# Nanobody designs against a Listeria DUF1874 domain-containing protein

Target, the Listeria DUF1874 domain-containing protein: MELAILNSLVCTTEGVYKVERIDVETARKLLKSYHGNWKSYVGHASTANFLSAILKTKIQHSRATFQQRQYQTALCFKLFERVPEKTYYTEFDLERVDYTFFLMKKID

Starting nanobody (numbered sequentially along the chain): QVQLVESGGGLVQVGGSLRLSCVVSGSISRLNGMGWYRQAPGKRREMVADIFSNGSTYYAGSVKGRFTISRDNAKKTSYLQMNNVKPEDTGVYYCRLNRLNSYWGQGTQVTVSS

Backbone model:
Amino acid sequence: MELAILNSLVCTTEGVYKVERIDVETARKLLKSYHGNWKSYVGHASTANFLSAILKTKIQHSRATFQQRQYQTALCFKLFERVPEKTYYTEFDLERVDYTFFLMKKID
Amino acid sequence: QVQLVESGGGLVQVGGSLRLSCVVSGSISRLNGMGWYRQAPGKRREMVADIFSNGSTYYAGSVKGRFTISRDNAKKTSYLQMNNVKPEDTGVYYCRLNRLNSYWGQGTQVTVSS
């Protein structure tokens, strides 16, 4: 099943979800374990570029609508502040923004 | 270089309280999310609590309602207030600074005794 990449922790369909917070290293390993079988639902280009720098993988922005399927995993990117609008982000830029990742699995 | 130093660990009776502190020192331009993890012997290190720059908090289900995380940005310090402790809370408690490269402290031992 395809991994969904979201820029928020939001339930799109009614049900029971298991949510856990993960670090950047775990998010990178998860993404690699899907071997490209993932889709981005990140709507803003600057957010997608920022996320791409964090995950070391090209994450395209997309206006696609997401509805989570039963047993589907979503990798949720949560920002706690605004991202400066840049095309390229250095490690210094990445360290200046507070964020985290969640895994959200629909179990029912 | 960035250093995280935990303190406040020790022996505490079941049902008692303990307050852990973590002070961040060194050359750091931005204080991001801060968290507490714990590891019991023979078990994986697990998340206990996180607090982010905007004040949002997250807790493991096993400690919710008993533990409170807080931060003092001026002192570059996070606190973990542990109330109504249980034997399963025994372990080494680690402070974490949430950055691109994770920073961890050396840990402080908490032992819950009857």
């Amino acid at each position: 099943m395809e991994l969904a990449i979201l820029n928020s922790l939001v339930c799109t369909t009614e049900g029971v979800y298991k949510v856990e917070r993960i670090d950047v290293e775990t998010a990178r390993k998860l993404l690699k374990s899907y071997h490209g079988n993932w889709k981005s639902y990140v709507g803003h280009a600057s957010t997608a570029n920022f996320l791409s720098a964090i995950l070391k993988t090209k994450i395209q922005h997309s206006r696609a609508t997401f509805q989570q399927r039963q047993y589907q995993t979503a990798l949720c990117f949560k920002l706690f502040e605004r991202v400066p609008e840049k095309t390229y982000y250095t490690e210094f830029d990445l360290e200046r923004v507070d964020y985290t990742f969640f895994l959200m699995k629909k179990i029912d | 270089q960035v250093q995280l130093v935990e303190s406040g660990g020790g022996l505490v009776q079941v049902g008692g309280s303990l307050r852990l502190s973590c002070v961040v020192s060194g050359s750091i331009s931005r204080l991001n999310g801060m968290g507490w993890y714990r590891q019991a012997p023979g078990k994986r290190r697990e998340m206990v609590a996180d607090i982010f720059s905007n004040g949002s908090t997250y807790y493991a289900g096993s400690v919710k309602g008993r533990f409170t995380i807080s931060r003092d940005n001026a002192k570059k310090t996070s606190y973990l207030q542990m109330n109504n402790v249980k034997p399963e809370d025994t372990g080494v408690y680690y402070c974490r600074l949430n950055r691109l490269n994770s920073y961890w402290g050396q840990g402080t031992q908490v032992t819950v005794s009857s």

All structures and binding outcomes here are computational predictions, and none was measured experimentally.

## 1. G33L/L100I

In the starting binder, the backbone of G33 (CDR1) hydrogen-bonded to target D98. L100 (CDR3) lay against target I54, E91, L94 and E95, with a backbone hydrogen bond to E95. The design ranked worse and was discarded. L33 only grazed target D98, and I100 retained E95 alone, so either mutation may have loosened the fit.

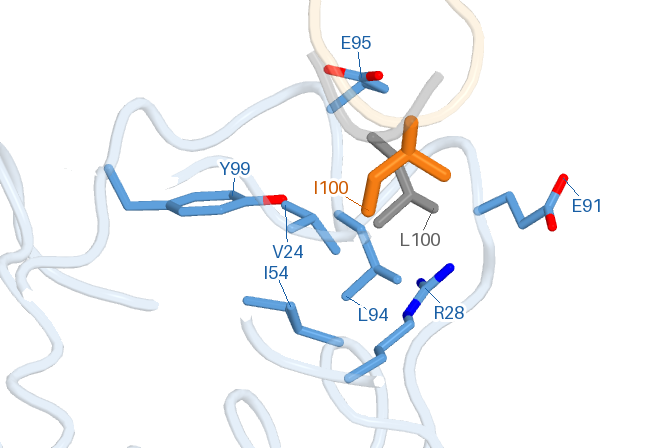
L100I beside target I54, E91, L94 and E95, with the old side chain gray, the new one orange and target residues blue. In every panel, a dashed line is a polar contact in that particular model; the discussion ignores those that don't recur across predictions.

## 2. S29K/N32R/N98D

In CDR1, S29 brushed target R96, while N32 contacted target D98 and hydrogen-bonded to the E95 backbone. N98 (CDR3) bonded to the backbone of target Y99. This combination was expected to enhance affinity and became the current lead. R32 formed a salt bridge with target E95, replacing that of binder R99, and hydrogen-bonded to the target's V97 and Y99 backbones. K29 remained peripheral, and binder D98 lay near the like-charged target D98. Arginine plausibly suited this acidic patch, although its contribution was not isolated.

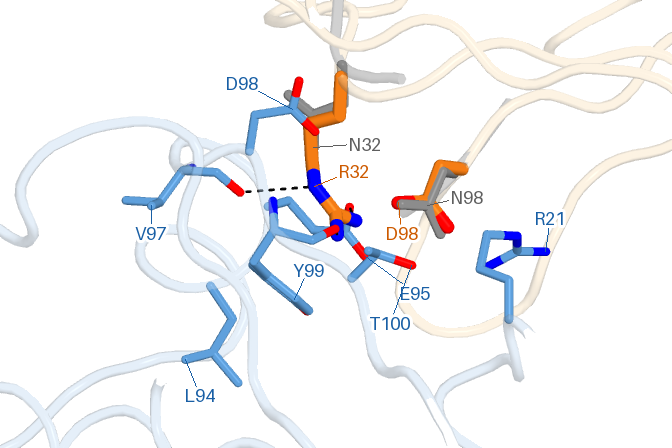
N32R and N98D near target R21, E95, V97, D98 and Y99.

## 3. R30K/R99S

R30 (CDR1) formed a salt bridge with target E81, rested against target R96 and hydrogen-bonded to its backbone. R99 (CDR3) contacted target E95. The design ranked better, and both mutations were carried forward. K30 kept the salt bridge and R96 contact without the backbone bond, while S99 hydrogen-bonded to E95. With binder R32 already pairing with E95, a small neutral side chain at 99 may have eased crowding of positive charge.

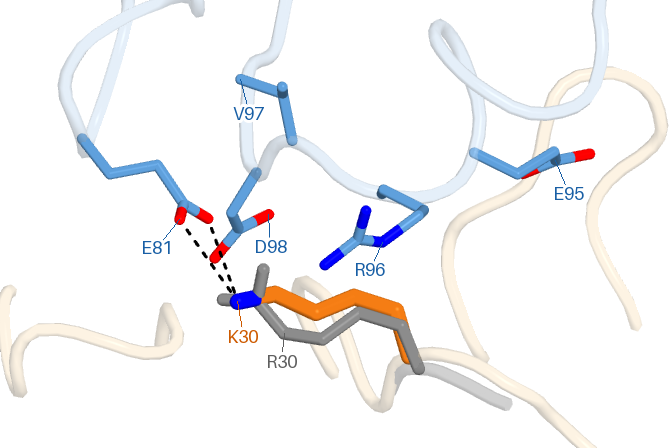
R30K near target E81 and R96.

## 4. K29Q/R32M

K29 lay against target F92. R32 formed salt bridges with target E95 and D98 and hydrogen bonds to the V97 and Y99 backbones. The mutations were expected to reduce affinity greatly and were dropped. Q29 only skimmed target F92 and R96, and M32 touched V97 and D98 without polar bonds. Methionine probably left these acidic and backbone groups poorly partnered.

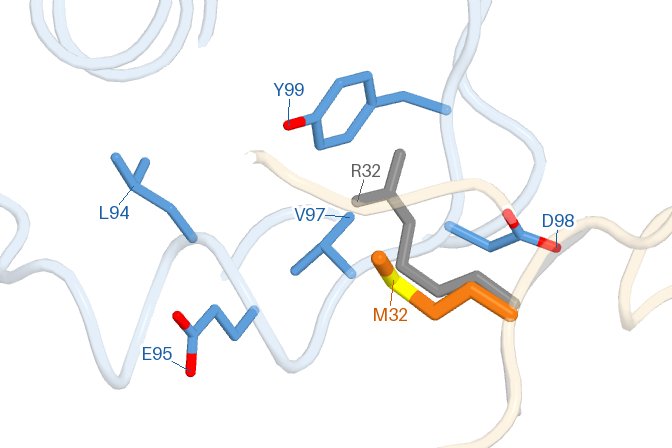
R32M near target E95, V97, D98 and Y99.

## 5. F52I/Y58K

Both mutations removed CDR2 aromatics: F52 contacted target R21, F80, D98 and T100, and Y58 contacted target F80 and F102. The design ranked far worse than the current lead, and its placement on the target was unreliable. Losing both rings may have deprived the target's phenylalanines of a broad nonpolar partner.

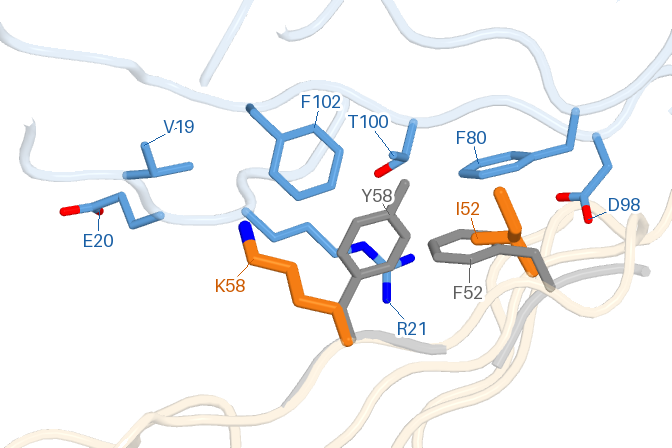
F52I and Y58K, overlaid on the earlier pose, near target R21, F80, T100 and F102.

## 6. R32P/S53F/L100T

R32 engaged target E95 and V97 through Y99, while S53 (CDR2) hydrogen-bonded to target D98 through side chain and backbone. L100 rested against target V24, E91, L94 and E95. A large reduction in affinity was expected, and no dependable complex emerged. Proline and phenylalanine lack side-chain hydrogen-bond donors, and threonine offers less nonpolar surface than leucine, so any of them could have contributed.

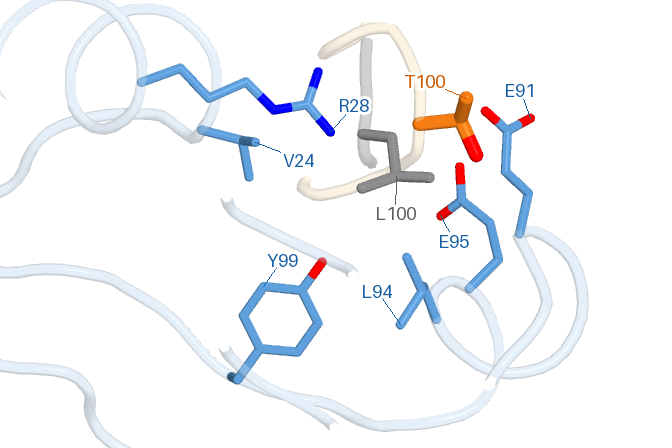
L100T, overlaid on the earlier pose, near target V24, E91, L94 and E95.

## 7. F52W/D98Y

F52 touched target R21, F80, D98 and T100. In the current lead, binder D98 formed a salt bridge with target R21 while lying near target D98. This pair ranked far worse. W52 kept the same partners, but Y98 touched R21 without a salt bridge, and binder Y58 lost target F102. The larger rings may together have distorted the fit.

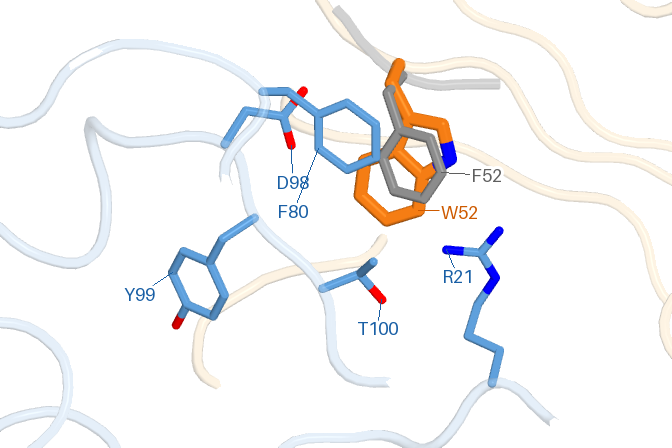
F52W near target R21, F80, D98 and T100.

## 8. S53N/S56F/D98Q

S53 hydrogen-bonded to target D98, S56 (CDR2) touched target F80, and binder D98 paired with target R21. The design was expected to reduce affinity sharply. N53 retained only the backbone bond to target D98, F56 still touched F80, and Q98 exchanged the salt bridge for a hydrogen bond to the target Y99 backbone. Binder R32 lost its own bond there. A weakened polar network around target D98 and Y99 was a possible cause.

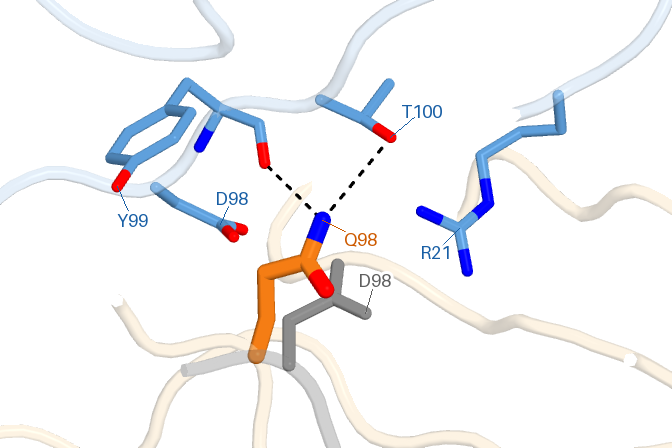
D98Q near target R21, D98, Y99 and T100.

## 9. K29S/R32N/D98N

These mutations restored the starting residues while retaining K30 and S99. K29 had touched target F92, R32 had paired with target E95 and D98, and binder D98 with target R21. The ranking was essentially unchanged, and the current lead was kept. S29 hydrogen-bonded to target R96, N32 to the target E95 backbone, and N98 to target D98 and the Y99 backbone. Neutral hydrogen bonds apparently could stand in for the salt bridges.

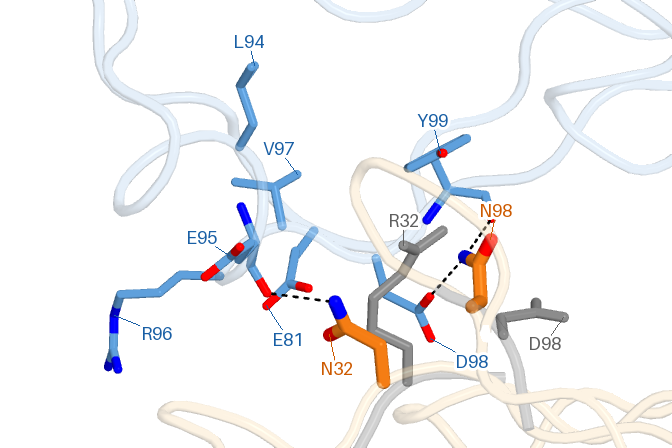
R32N and D98N near target E95, D98 and Y99.

## 10. R32I/F52L/N54V

R32 bonded to the acidic patch around target E95 and D98, while F52 and N54 (CDR2) both touched target F80. The design ranked far worse, with no trustworthy binding geometry. Aliphatic replacements removed both polar groups and an aromatic ring, and their effects could not be separated.

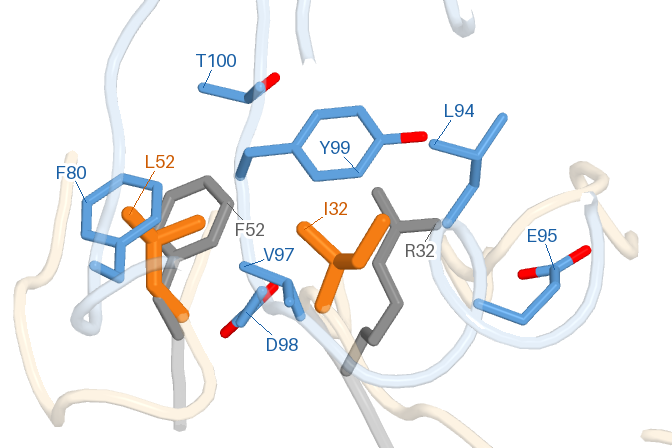
R32I and F52L, overlaid on the earlier pose, near target F80, E95, D98 and T100.

## 11. D50E/S56N

In CDR2, D50 formed a salt bridge with target R21, and S56 touched target F80. These substitutions were expected to reduce affinity markedly, and the binder's position became uncertain. Both were chemically conservative but larger, suggesting limited room, although no contacts were available to confirm this.

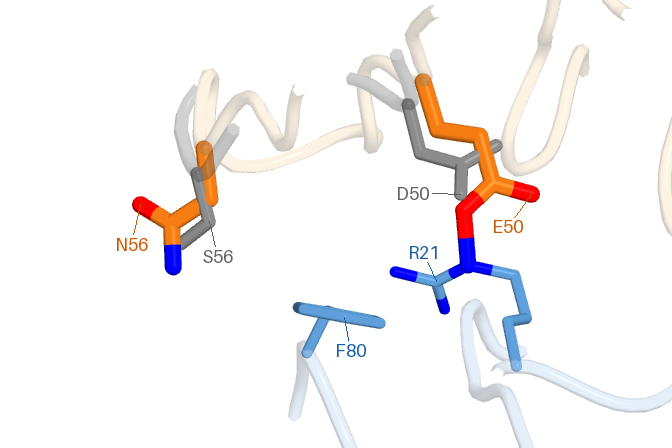
D50E and S56N near target R21 and F80.

## 12. R32V/F52Y

R32 paired with target E95 and D98, and F52 contacted target R21, F80, D98 and T100. Relative to the current lead, the design ranked far worse. V32 touched only target D98, and Y52 kept all its predecessor's partners except R21. Binder S99 and L100 also lost their hydrogen bonds to E95, so poorer engagement of that glutamate may have mattered.

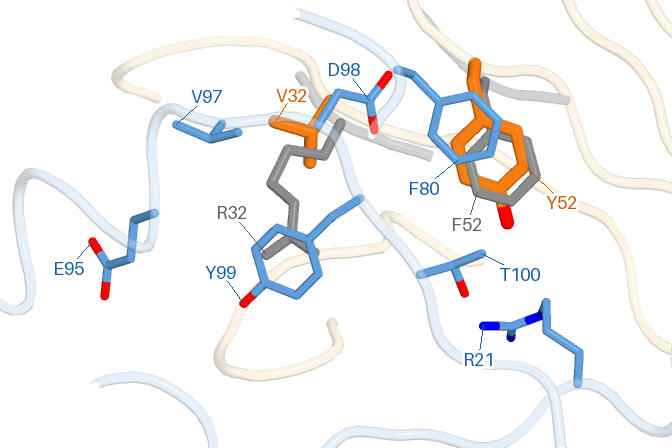
R32V and F52Y near target R21, F80, E95, D98 and T100.

## 13. R32P/D50E

The original residues both formed salt bridges, R32 with target E95 and D98, and D50 with target R21. Affinity was expected to fall steeply, and the model did not settle on a credible complex. Proline may have constrained CDR1, or the longer glutamate may have fitted poorly. Each had appeared in an earlier unfavorable design, but neither was tested alone.

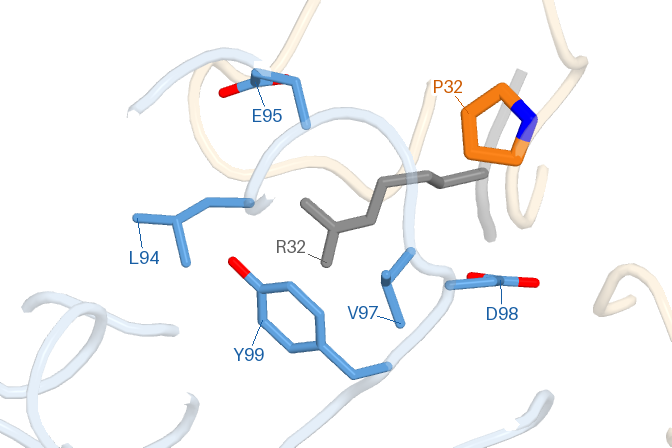
R32P, overlaid on the earlier pose, near target E95, V97, D98 and Y99.

## 14. G33L/D50N/F52Y

The G33 backbone hydrogen-bonded to target D98, D50 paired with target R21, and F52 lay against both and against F80 and T100. The design ranked far worse and could not be placed reliably. As in design 1, leucine at 33 may have crowded the close approach to target D98, although the other mutations could also have been responsible.

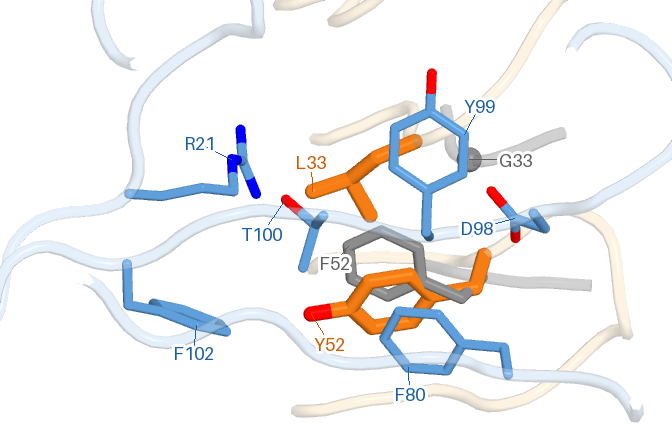
F52Y and G33L, overlaid on the earlier pose, near target R21, F80, D98 and T100.

## 15. R32T/F52Y

R32 again began bonded to target E95, V97, D98 and Y99, and F52 in contact with target R21, F80, D98 and T100. Little change in affinity was expected, and the current lead stayed. T32 touched only target D98, and Y52 lost R21. The design differed from design 12 solely by threonine in place of valine, so a hydroxyl was much preferred to a methyl here. T32 showed no hydrogen bond, but it may have suited the polar surroundings better, and binder L100 kept its bond to E95.

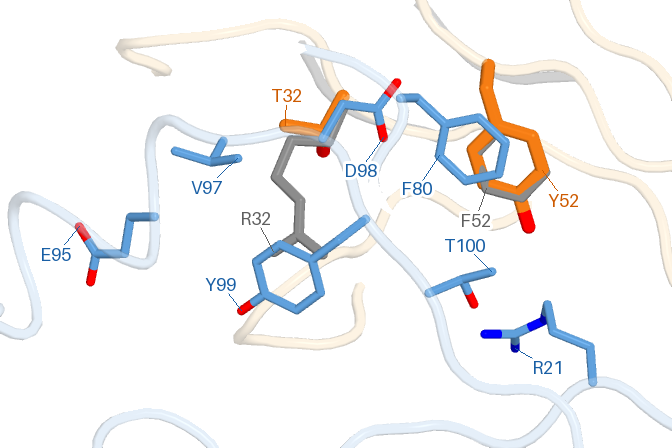
R32T and F52Y near target R21, F80, E95, D98 and T100.

## 16. F52Y/D98E

F52 contacted target R21, F80, D98 and T100, while binder D98 paired with target R21 close to the like-charged target D98. The design ranked better and became the current lead. Y52 retained F80, D98 and T100. E98 kept the R21 salt bridge and hydrogen-bonded to target T100, now lying near target D23 instead of D98. Binder L100 gained a backbone hydrogen bond with target V24, and S102 one with D23, while binder D50 lost R21. Glutamate's extra reach may have allowed CDR3 to seat better, though it was not tested without Y52.

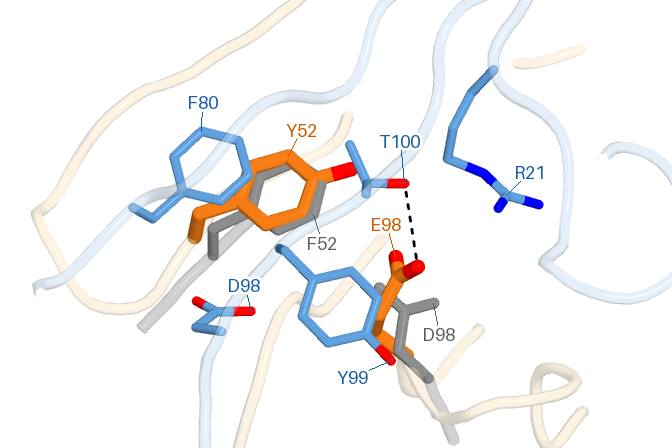
F52Y and D98E near target R21, F80, D98 and T100.

## 17. R32G/N54H/S102D

R32 paired with target E95 and D98, N54 touched target F80, and S102 (CDR3) hydrogen-bonded to target D23 through side chain and backbone. The mutations were expected to reduce affinity greatly and yielded no reliable complex, so they were discarded. Glycine removed the side chain facing the acidic patch, and D102 may have been repelled by D23.

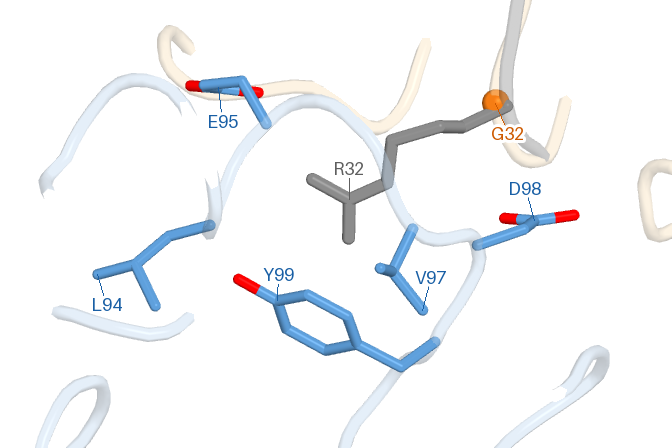
R32G, overlaid on the earlier pose, near target E95, V97, D98 and Y99.

## Final design and target preferences

Design 16 was the best overall. It carried S29K/R30K/N32R/F52Y/N98E/R99S, ranked far better than the starting nanobody and had a confidently predicted interface.

Final sequence: QVQLVESGGGLVQVGGSLRLSCVVSGSIKKLRGMGWYRQAPGKRREMVADIYSNGSTYYAGSVKGRFTISRDNAKKTSYLQMNNVKPEDTGVYYCRLESLNSYWGQGTQVTVSS

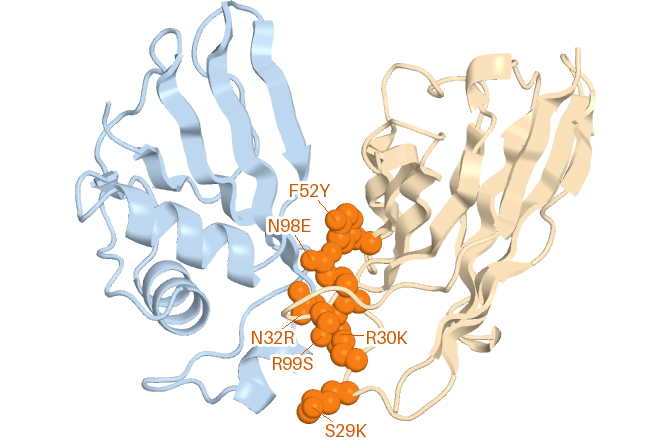
The final complex, with the target pale blue, the binder pale orange and side chains that differ from the start as orange spheres.

The predictions favored polar partners for the target's E95 to Y99 stretch. Binder position 32 carried arginine in the best design, with asparagine or threonine tolerated alongside other changes. G33 and S53 hydrogen-bonded to target D98, S99 and the L100 backbone held E95, and K30 paired with nearby E81.

Around target F80, T100 and F102, the favored binders kept aromatics, with phenylalanine or tyrosine at 52 and tyrosine at 58. In CDR3, the best arrangement placed glutamate at 98 against target R21 and T100, leucine at 100 against V24, and serine at 102 against D23.

The predictions disfavored designs with nonpolar residues or glycine at binder position 32, larger residues at 33, 53 or 56, or aliphatics or tryptophan at 52. The same held for replacing D50 or L100, for tyrosine or glutamine at 98, and for aspartate at 102. Because mutations were always combined, most of these preferences remained inferences, with threonine over valine at 32 the most directly supported.